User: The target is 50S ribosomal protein L30e from Nitrososphaerota: MKVLEKVIRDAVAADKYKSGVKEVLQSVKGTKLIIVSKSIDSADRAKLEEQAKAANVAVYEYHGTSVQLGKLCNKPFRITAIAIKSGTAAEIEAIMAEKEAAAAK

The starting nanobody, numbered sequentially, is: QVQLQESGGGLVQAGGSLRLSCAASGNISNIIYMGWYRQAPGKEREFVAGIYNGVPSYADSVKGRFTISRDNAKNTVYLQMNSLKPEDTAVYYCAAKISSLGPRYWGQGTQVTVSS

Co-folded model of the target and the binder:
Amino acid sequence: MKVLEKVIRDAVAADKYKSGVKEVLQSVKGTKLIIVSKSIDSADRAKLEEQAKAANVAVYEYHGTSVQLGKLCNKPFRITAIAIKSGTAAEIEAIMAEKEAAAAK
Amino acid sequence: QVQLQESGGGLVQAGGSLRLSCAASGNISNIIYMGWYRQAPGKEREFVAGIYNGVPSYADSVKGRFTISRDNAKNTVYLQMNSLKPEDTAVYYCAAKISSLGPRYWGQGTQVTVSS
């Protein structure tokens, strides 16, 4: 997933992100993309989706653990949820389209 | 909750065209994604084209030949398939989502057969 990796890496390098379930919930407005790990607690997942839907913000469920999502973000610690504050609409839509294509199975 | 009805499949000669339609009904107040997938005999279902929040995307194998479009007033998605090849023969399925993490709804499928 080259587009996802690029968008994440650019946002992290520019400090245009918020990580952590509470931090993401507090900053849904103005977020370009929310990414959650598959290991997210179900109550937190439901809260994030509800608020993201209300704010018309896409949510990408990363297939890996919070450790793996932390690695994808080039961090030595776990990340359960991250709000990406940068990236173009075209990039975000490419990410979501590829997710939908992959879910064909 | 969401029902999808495909139409427009059939038999066509190579080089020909078909237009598929998929109408959504039920609990459809905010459909964020509609797409087309296909499954050929003996193969896994694969992505063909999708529209996410009004922006289309295509599998490499159909770019330049297929066009996806959506009529928001009718909650209907279309797949215009031009320059059809025998390799395009498959059952074509419509899919829709009303939220990012919610379920994907599927239609029953419509057969497209491209003869050489």
């Amino acid at each position: 997933m080259k587009v996802l990796e690029k968008v994440i890496r650019d946002a992290v390098a520019a400090d245009k992100y918020k990580s952590g379930v509470k931090e993401v919930l507090q900053s849904v407005k103005g977020t370009k993309l929310i990414i959650v790990s598959k290991s997210i607690d179900s109550a937190d997942r439901a809260k994030l989706e509800e608020q993201a839907k209300a704010a018309n913000v896409a949510v990408y469920e990363y297939h890996g653990t919070s450790v793996q999502l932390g690695k994808l973000c080039n961090k030595p610690f776990r990340i359960t949820a991250i709000a990406i504050k940068s990236g173009t609409a075209a990039e975000i839509e490419a990410i979501m389209a590829e997710k939908e294509a992959a879910a064909a199975k | 909750q969401v029902q999808l009805q495909e139409s427009g499949g059939g038999l066509v000669q190579a080089g020909g065209s078909l237009r598929l339609s998929c109408a959504a009904s039920g609990n459809i107040s905010n459909i964020i994604y509609m797409g087309w997938y296909r499954q050929a005999p003996g193969k896994e279902r694969e992505f063909v084209a999708g529209i996410y929040n009004g922006v289309p995307s295509y599998a490499d194998s159909v770019k330049g030949r297929f066009t996806i479009s959506r009529d928001n007033a009718k909650n209907t998605v279309y797949l215009q398939m031009n320059s059809l090849k025998p390799e395009d023969t498959a059952v074509y399925y419509c899919a829709a989502k009303i939220s990012s993490l919610g379920p994907r709804y599927w239609g029953q499928g419509t057969q497209v057969t491209v003869s050489s």

All structures and binding outcomes here are computed predictions, not experimental measurements.

What do the binder mutations S99H and R104L do together?

Expert: In CDR3, S99 hydrogen-bonds to target E49 and rests against target K53, while R104 salt-bridges target E100 and contacts A103. The pair is predicted to destabilize the complex. H99 keeps only packing, L104 hardly reaches E100, and two neighboring backbone hydrogen bonds to E49 disappear. Lost polar contacts probably matter, but neither mutation can be singled out.

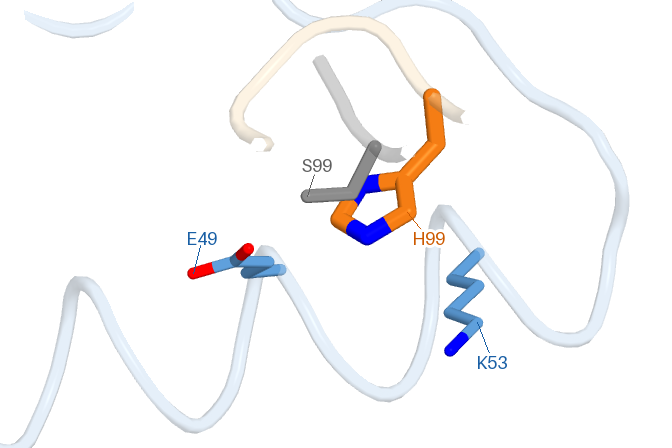
S99H near target E49 and K53, with the old side chain gray, the new one orange and target residues blue. Here and below, any dashes link polar atoms that lie close in one sampled model; a bond that most other predictions lack is treated as absent in the text.

User: What about G54R with K97R?

Expert: G54 in CDR2 has no stable target contact, and K97 in CDR3 salt-bridges target E100. Together they are predicted to stabilize the complex, so both enter the running best. R97 keeps the bridge despite lying near the target's positive K99, R54 remains unengaged, and binder L101 gains a backbone hydrogen bond to target R45. Which mutation helps is unresolved.

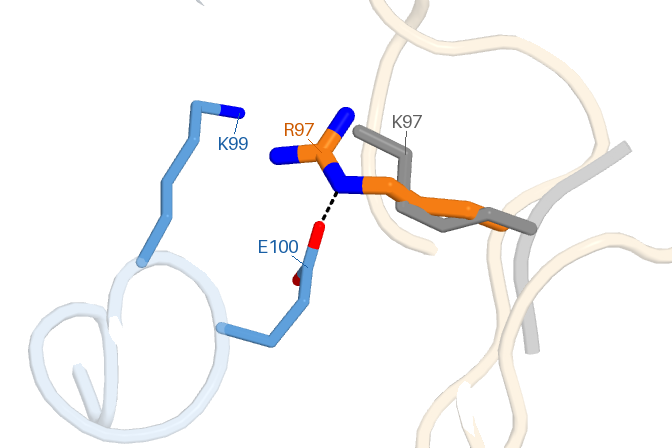
K97R beside target K99 and E100.

User: And R97Y?

Expert: Binder R97 packs against target E100 and pairs with its charge. Tyrosine is predicted to destabilize the complex greatly. No reliable pose emerges, plausibly because a neutral ring cannot replace the salt bridge.

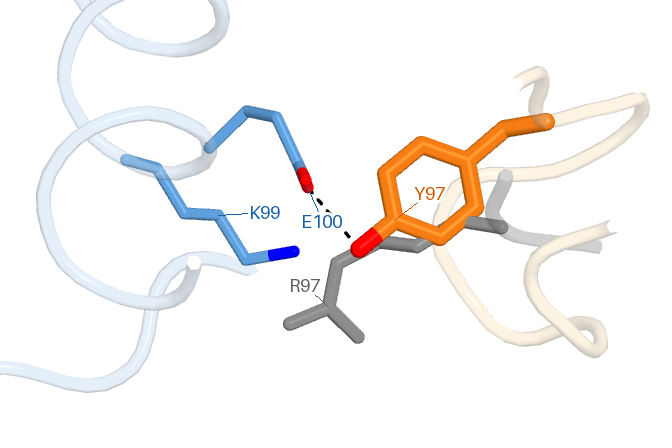
R97Y with target K99 and E100.

User: How does R97F fare?

Expert: It replaces the same partner of target E100, and strong destabilization is again predicted. The pose is likewise uncertain. With or without a hydroxyl, a ring seems a poor substitute for a flexible positive side chain.

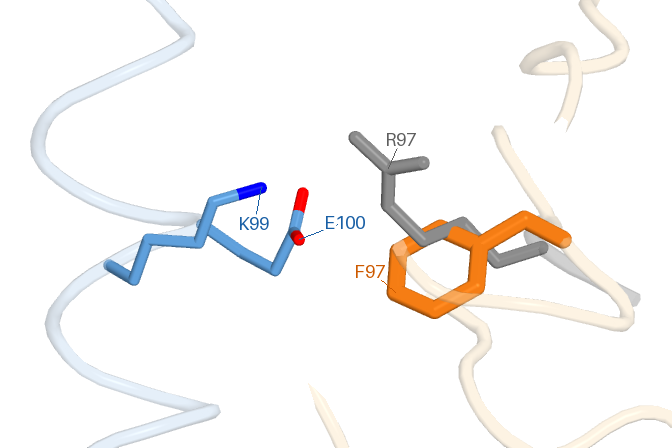
R97F with target K99 and E100.

User: What happens with Y52M?

Expert: Y52 in CDR2 lies against target E93 and M96. This mutant is predicted to destabilize the complex. Methionine touches target M96, A97 and E100 but leaves E93, so the broad ring may cover this helix better.

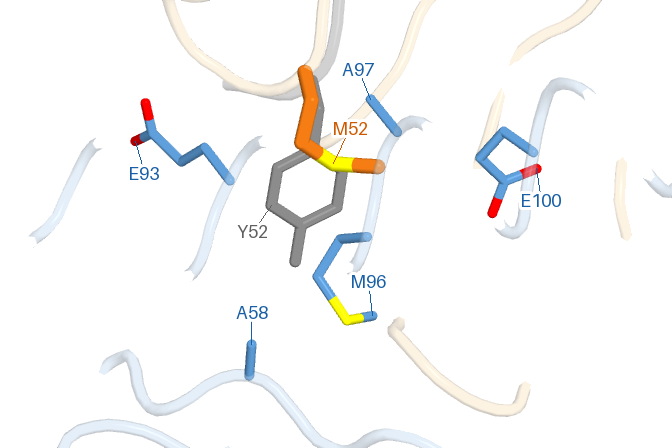
Y52M among target A58, E93, M96, A97 and E100.

User: And S100T?

Expert: Binder S100 touches target V59 and hydrogen-bonds to its backbone. The prediction is a less stable complex. Threonine keeps that bond and packs against target A58 and M96, but binder L101 loses its backbone bond to target E49. The extra methyl may nudge the loop.

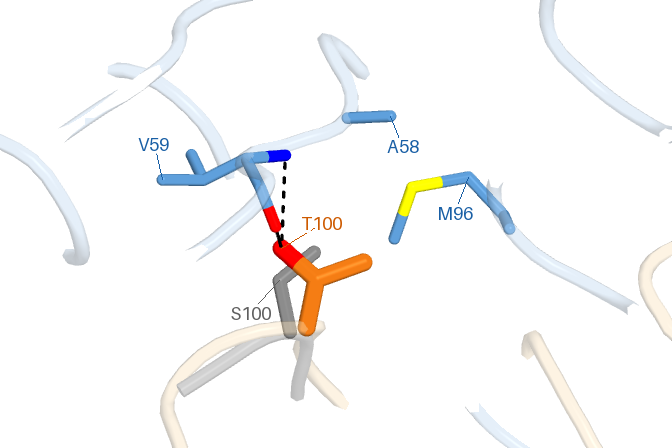
S100T near target A58, V59 and M96.

User: What about Y33K plus Y52H?

Expert: Y33 in CDR1 rests on target E100, and Y52 on target E93 and M96. Changing both is predicted to destabilize the complex severely. There is no dependable pose to inspect. Lost tyrosine packing is a plausible cause, though each mutation's share is unknown.

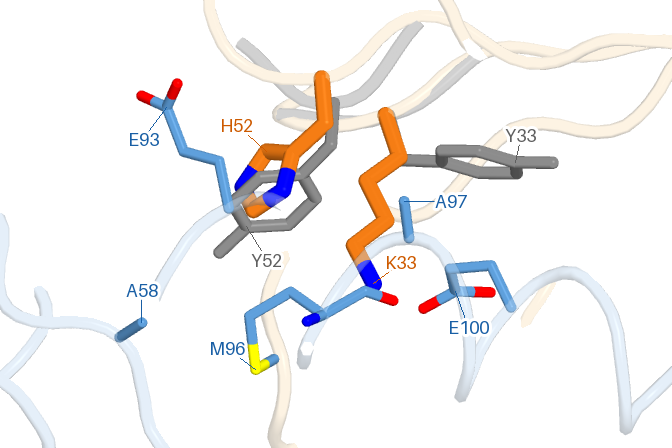
Y33K and Y52H laid onto the earlier pose, with target A58, E93, M96, A97 and E100.

User: What does R104P do?

Expert: Binder R104 salt-bridges target E100, packs against A103 and hydrogen-bonds to both their backbones. Proline is predicted to destabilize the complex. It makes no lasting contact, and the binder shifts, gaining hydrogen bonds elsewhere while its Y52 and V55 leave target E93. Those gains apparently cannot replace the arginine's interactions.

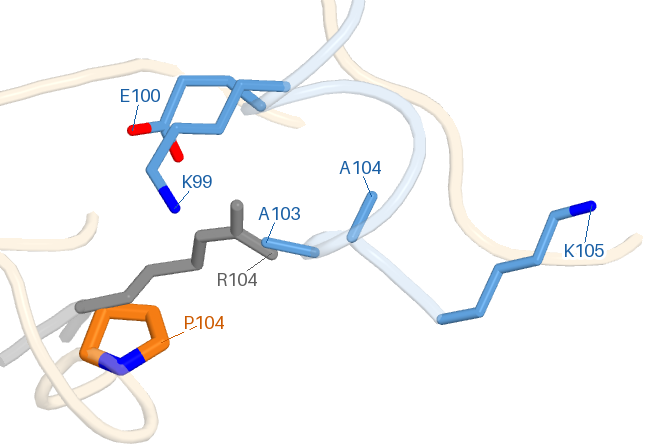
R104P near target K99, E100, A103, A104 and K105.

User: And S57A?

Expert: S57 in CDR2 only grazes target A97. Alanine is predicted to stabilize the complex and joins the running best. It packs against A97, while binder N53 gains a hydrogen bond to target E93 and binder V55 meets A94, though two contacts elsewhere lapse. A methyl probably suits the nonpolar A97 better than a hydroxyl.

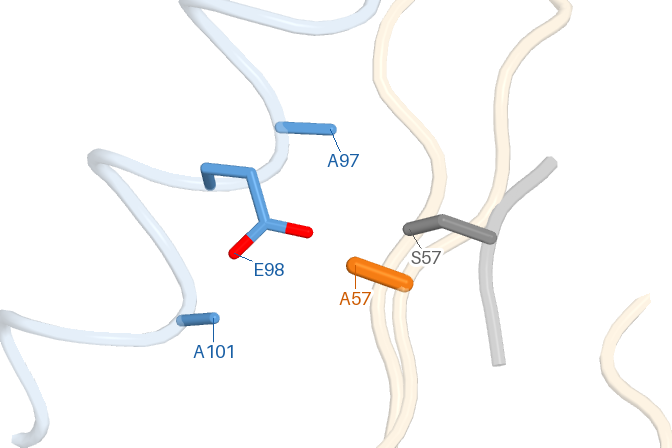
S57A beside target A97, E98 and A101.

User: What about G102S?

Expert: G102 in CDR3 hydrogen-bonds through its backbone to target E49. Serine is predicted to make the complex less stable. The bond disappears, leaving only slight contact, perhaps because the loop needs glycine's conformational freedom.

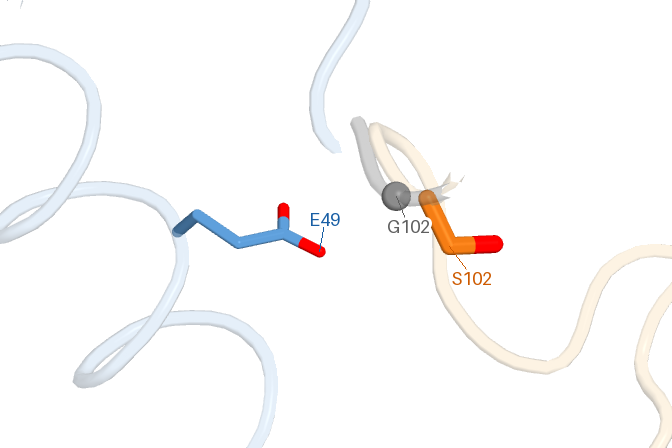
G102S near target E49.

User: And G102A?

Expert: It replaces the same glycine bonded to target E49, and destabilization is predicted here too. Alanine also loses the bond, suggesting that even a methyl disturbs this backbone arrangement.

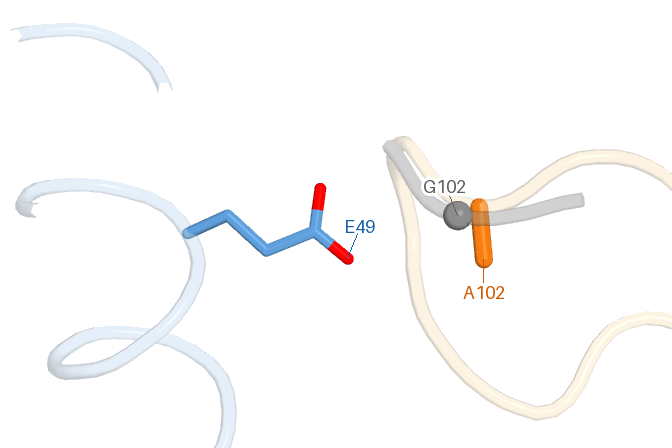
G102A near target E49.

User: How does L101F fare?

Expert: L101 in CDR3 packs against target R45, E49 and V59. Phenylalanine is predicted to stabilize the complex and is carried into the running best. The pose shifts, placing F101 against target V36, S37, K38, E61, Y62 and H63, with a backbone hydrogen bond to E61. Binder S29, Y37 and R45 gain hydrogen bonds, while binder Y52 and N53 lose contacts with target E93. The ring's reach across this broader patch probably drives the gain.

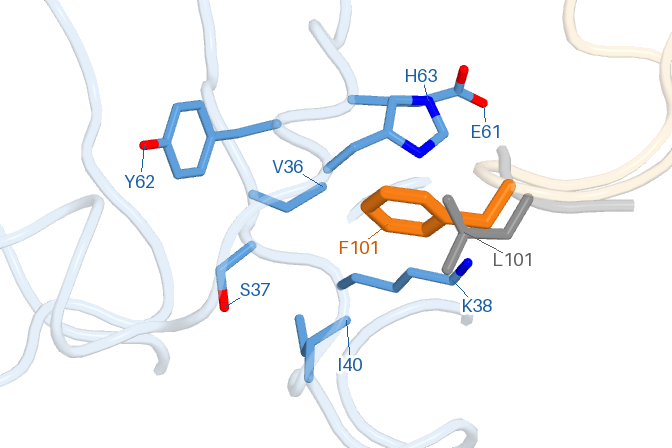
L101F, with the old binder laid onto the new pose, among target V36, S37, K38, I40, E61, Y62 and H63.

User: What about I98T?

Expert: I98 in CDR3 just brushes target E49. Predicted stability is essentially unchanged, so isoleucine stays. Threonine touches E49 just as lightly, suggesting that this side chain contributes little to the interface.

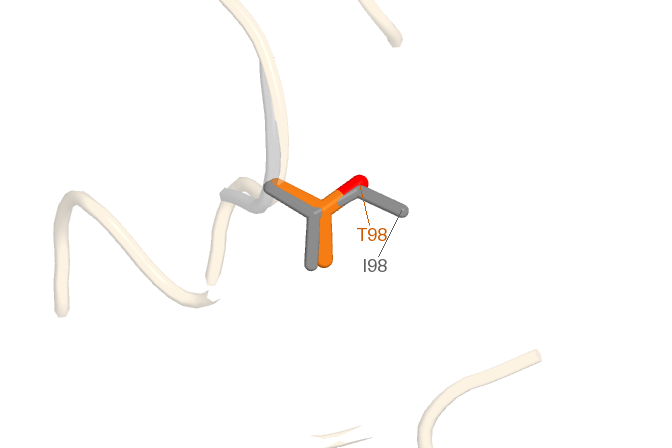
I98T, with no target residue close enough to draw.

User: And S99G?

Expert: In the current pose, binder S99 only skims target R45, E49 and E61. Glycine is predicted to destabilize the complex. It still grazes E49 and E61, so the contacts explain little. Serine may help hold the loop's shape.

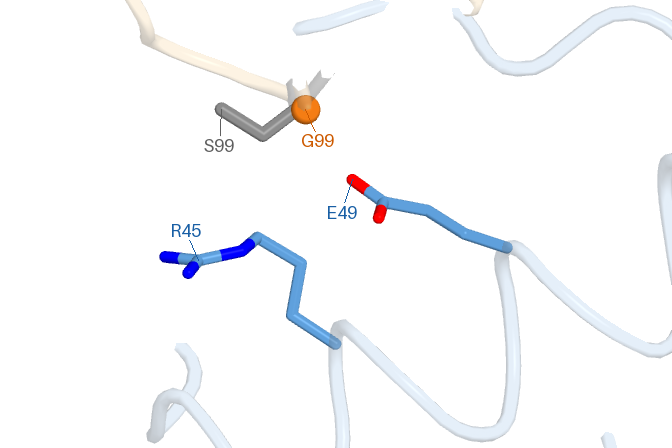
S99G near target R45 and E49.

User: What happens with R97P?

Expert: Binder R97 now salt-bridges target E61, still close to target K99. A large destabilization of the complex is predicted. Proline scarcely touches target E100, the pose shifts, and the hydrogen bonds gained with F101 at binder S29, Y37 and R45 are lost. As with the rings, the missing positive charge is a likely cause, possibly compounded by backbone strain.

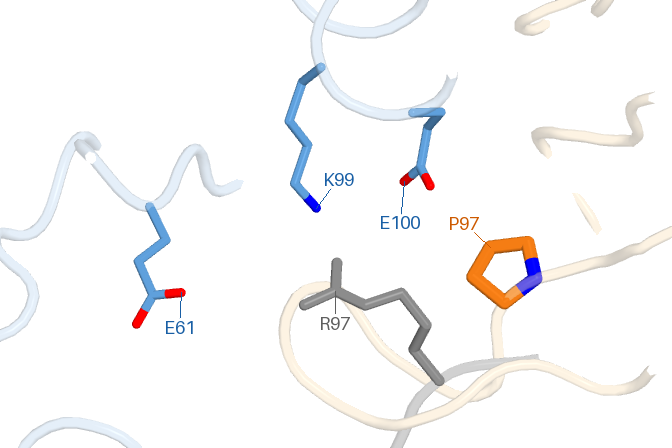
R97P with target E61, K99 and E100.

User: And N53G?

Expert: Binder N53 in CDR2 packs against target K53 and N56 and hydrogen-bonds to the backbone of target V57. The mutation is predicted to destabilize the complex sharply. Glycine retains only a glancing contact with target E93, and the binder moves, losing those same hydrogen bonds at S29, Y37 and R45. The asparagine appears to anchor the pose.

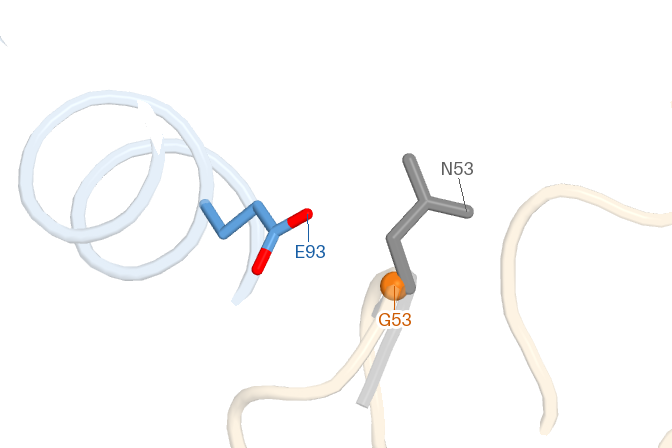
N53G near target E93, with the old binder laid onto the new pose.

User: What does I28T do?

Expert: I28 in CDR1 has no persistent target contact. The mutant is predicted to leave stability about the same and is not kept. Threonine also stays out of contact, which probably explains the indifference.

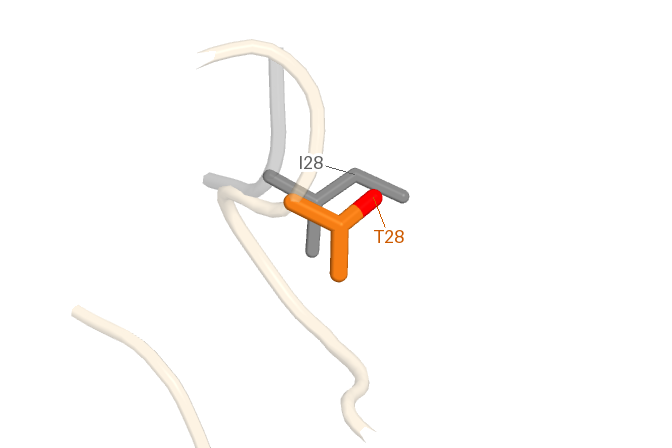
I28T, with no target residue near enough to show.

User: Which design is best overall, and what does this target want?

Expert: The best design carries G54R, S57A, K97R and L101F: QVQLQESGGGLVQAGGSLRLSCAASGNISNIIYMGWYRQAPGKEREFVAGIYNRVPAYADSVKGRFTISRDNAKNTVYLQMNSLKPEDTAVYYCAARISSFGPRYWGQGTQVTVSS

Its complex is predicted to be far more stable than the starting one, with moderate confidence in the interface.

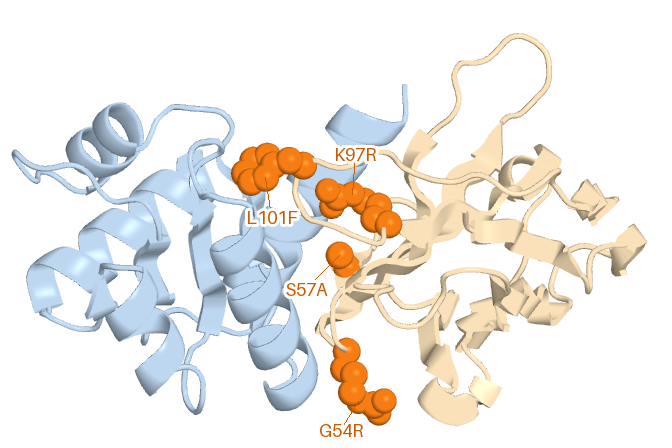
The final complex, with the target pale blue, the binder pale orange and changed side chains as orange spheres.

The predictions favor positive side chains at binder positions 97 and 104, pairing with target E61 and E100, and phenylalanine at 101 against target V36 to K38 and E61 to H63. In CDR2 they favor tyrosine at 52 and alanine at 57 along the helix bearing target M96 and A97, plus asparagine at 53 bonding to the backbone of target V57. Binder Y33, Y37 and F47 also line that helix, though none is changed on its own.

Near target E49, the predictions favor serines at binder 99 and 100 and glycine at 102. They disfavor rings or proline at 97, proline at 104, methionine at 52, glycine at 53 or 99, and added bulk at 100 or 102, although the latter two positions are varied only before the pose shifts with F101.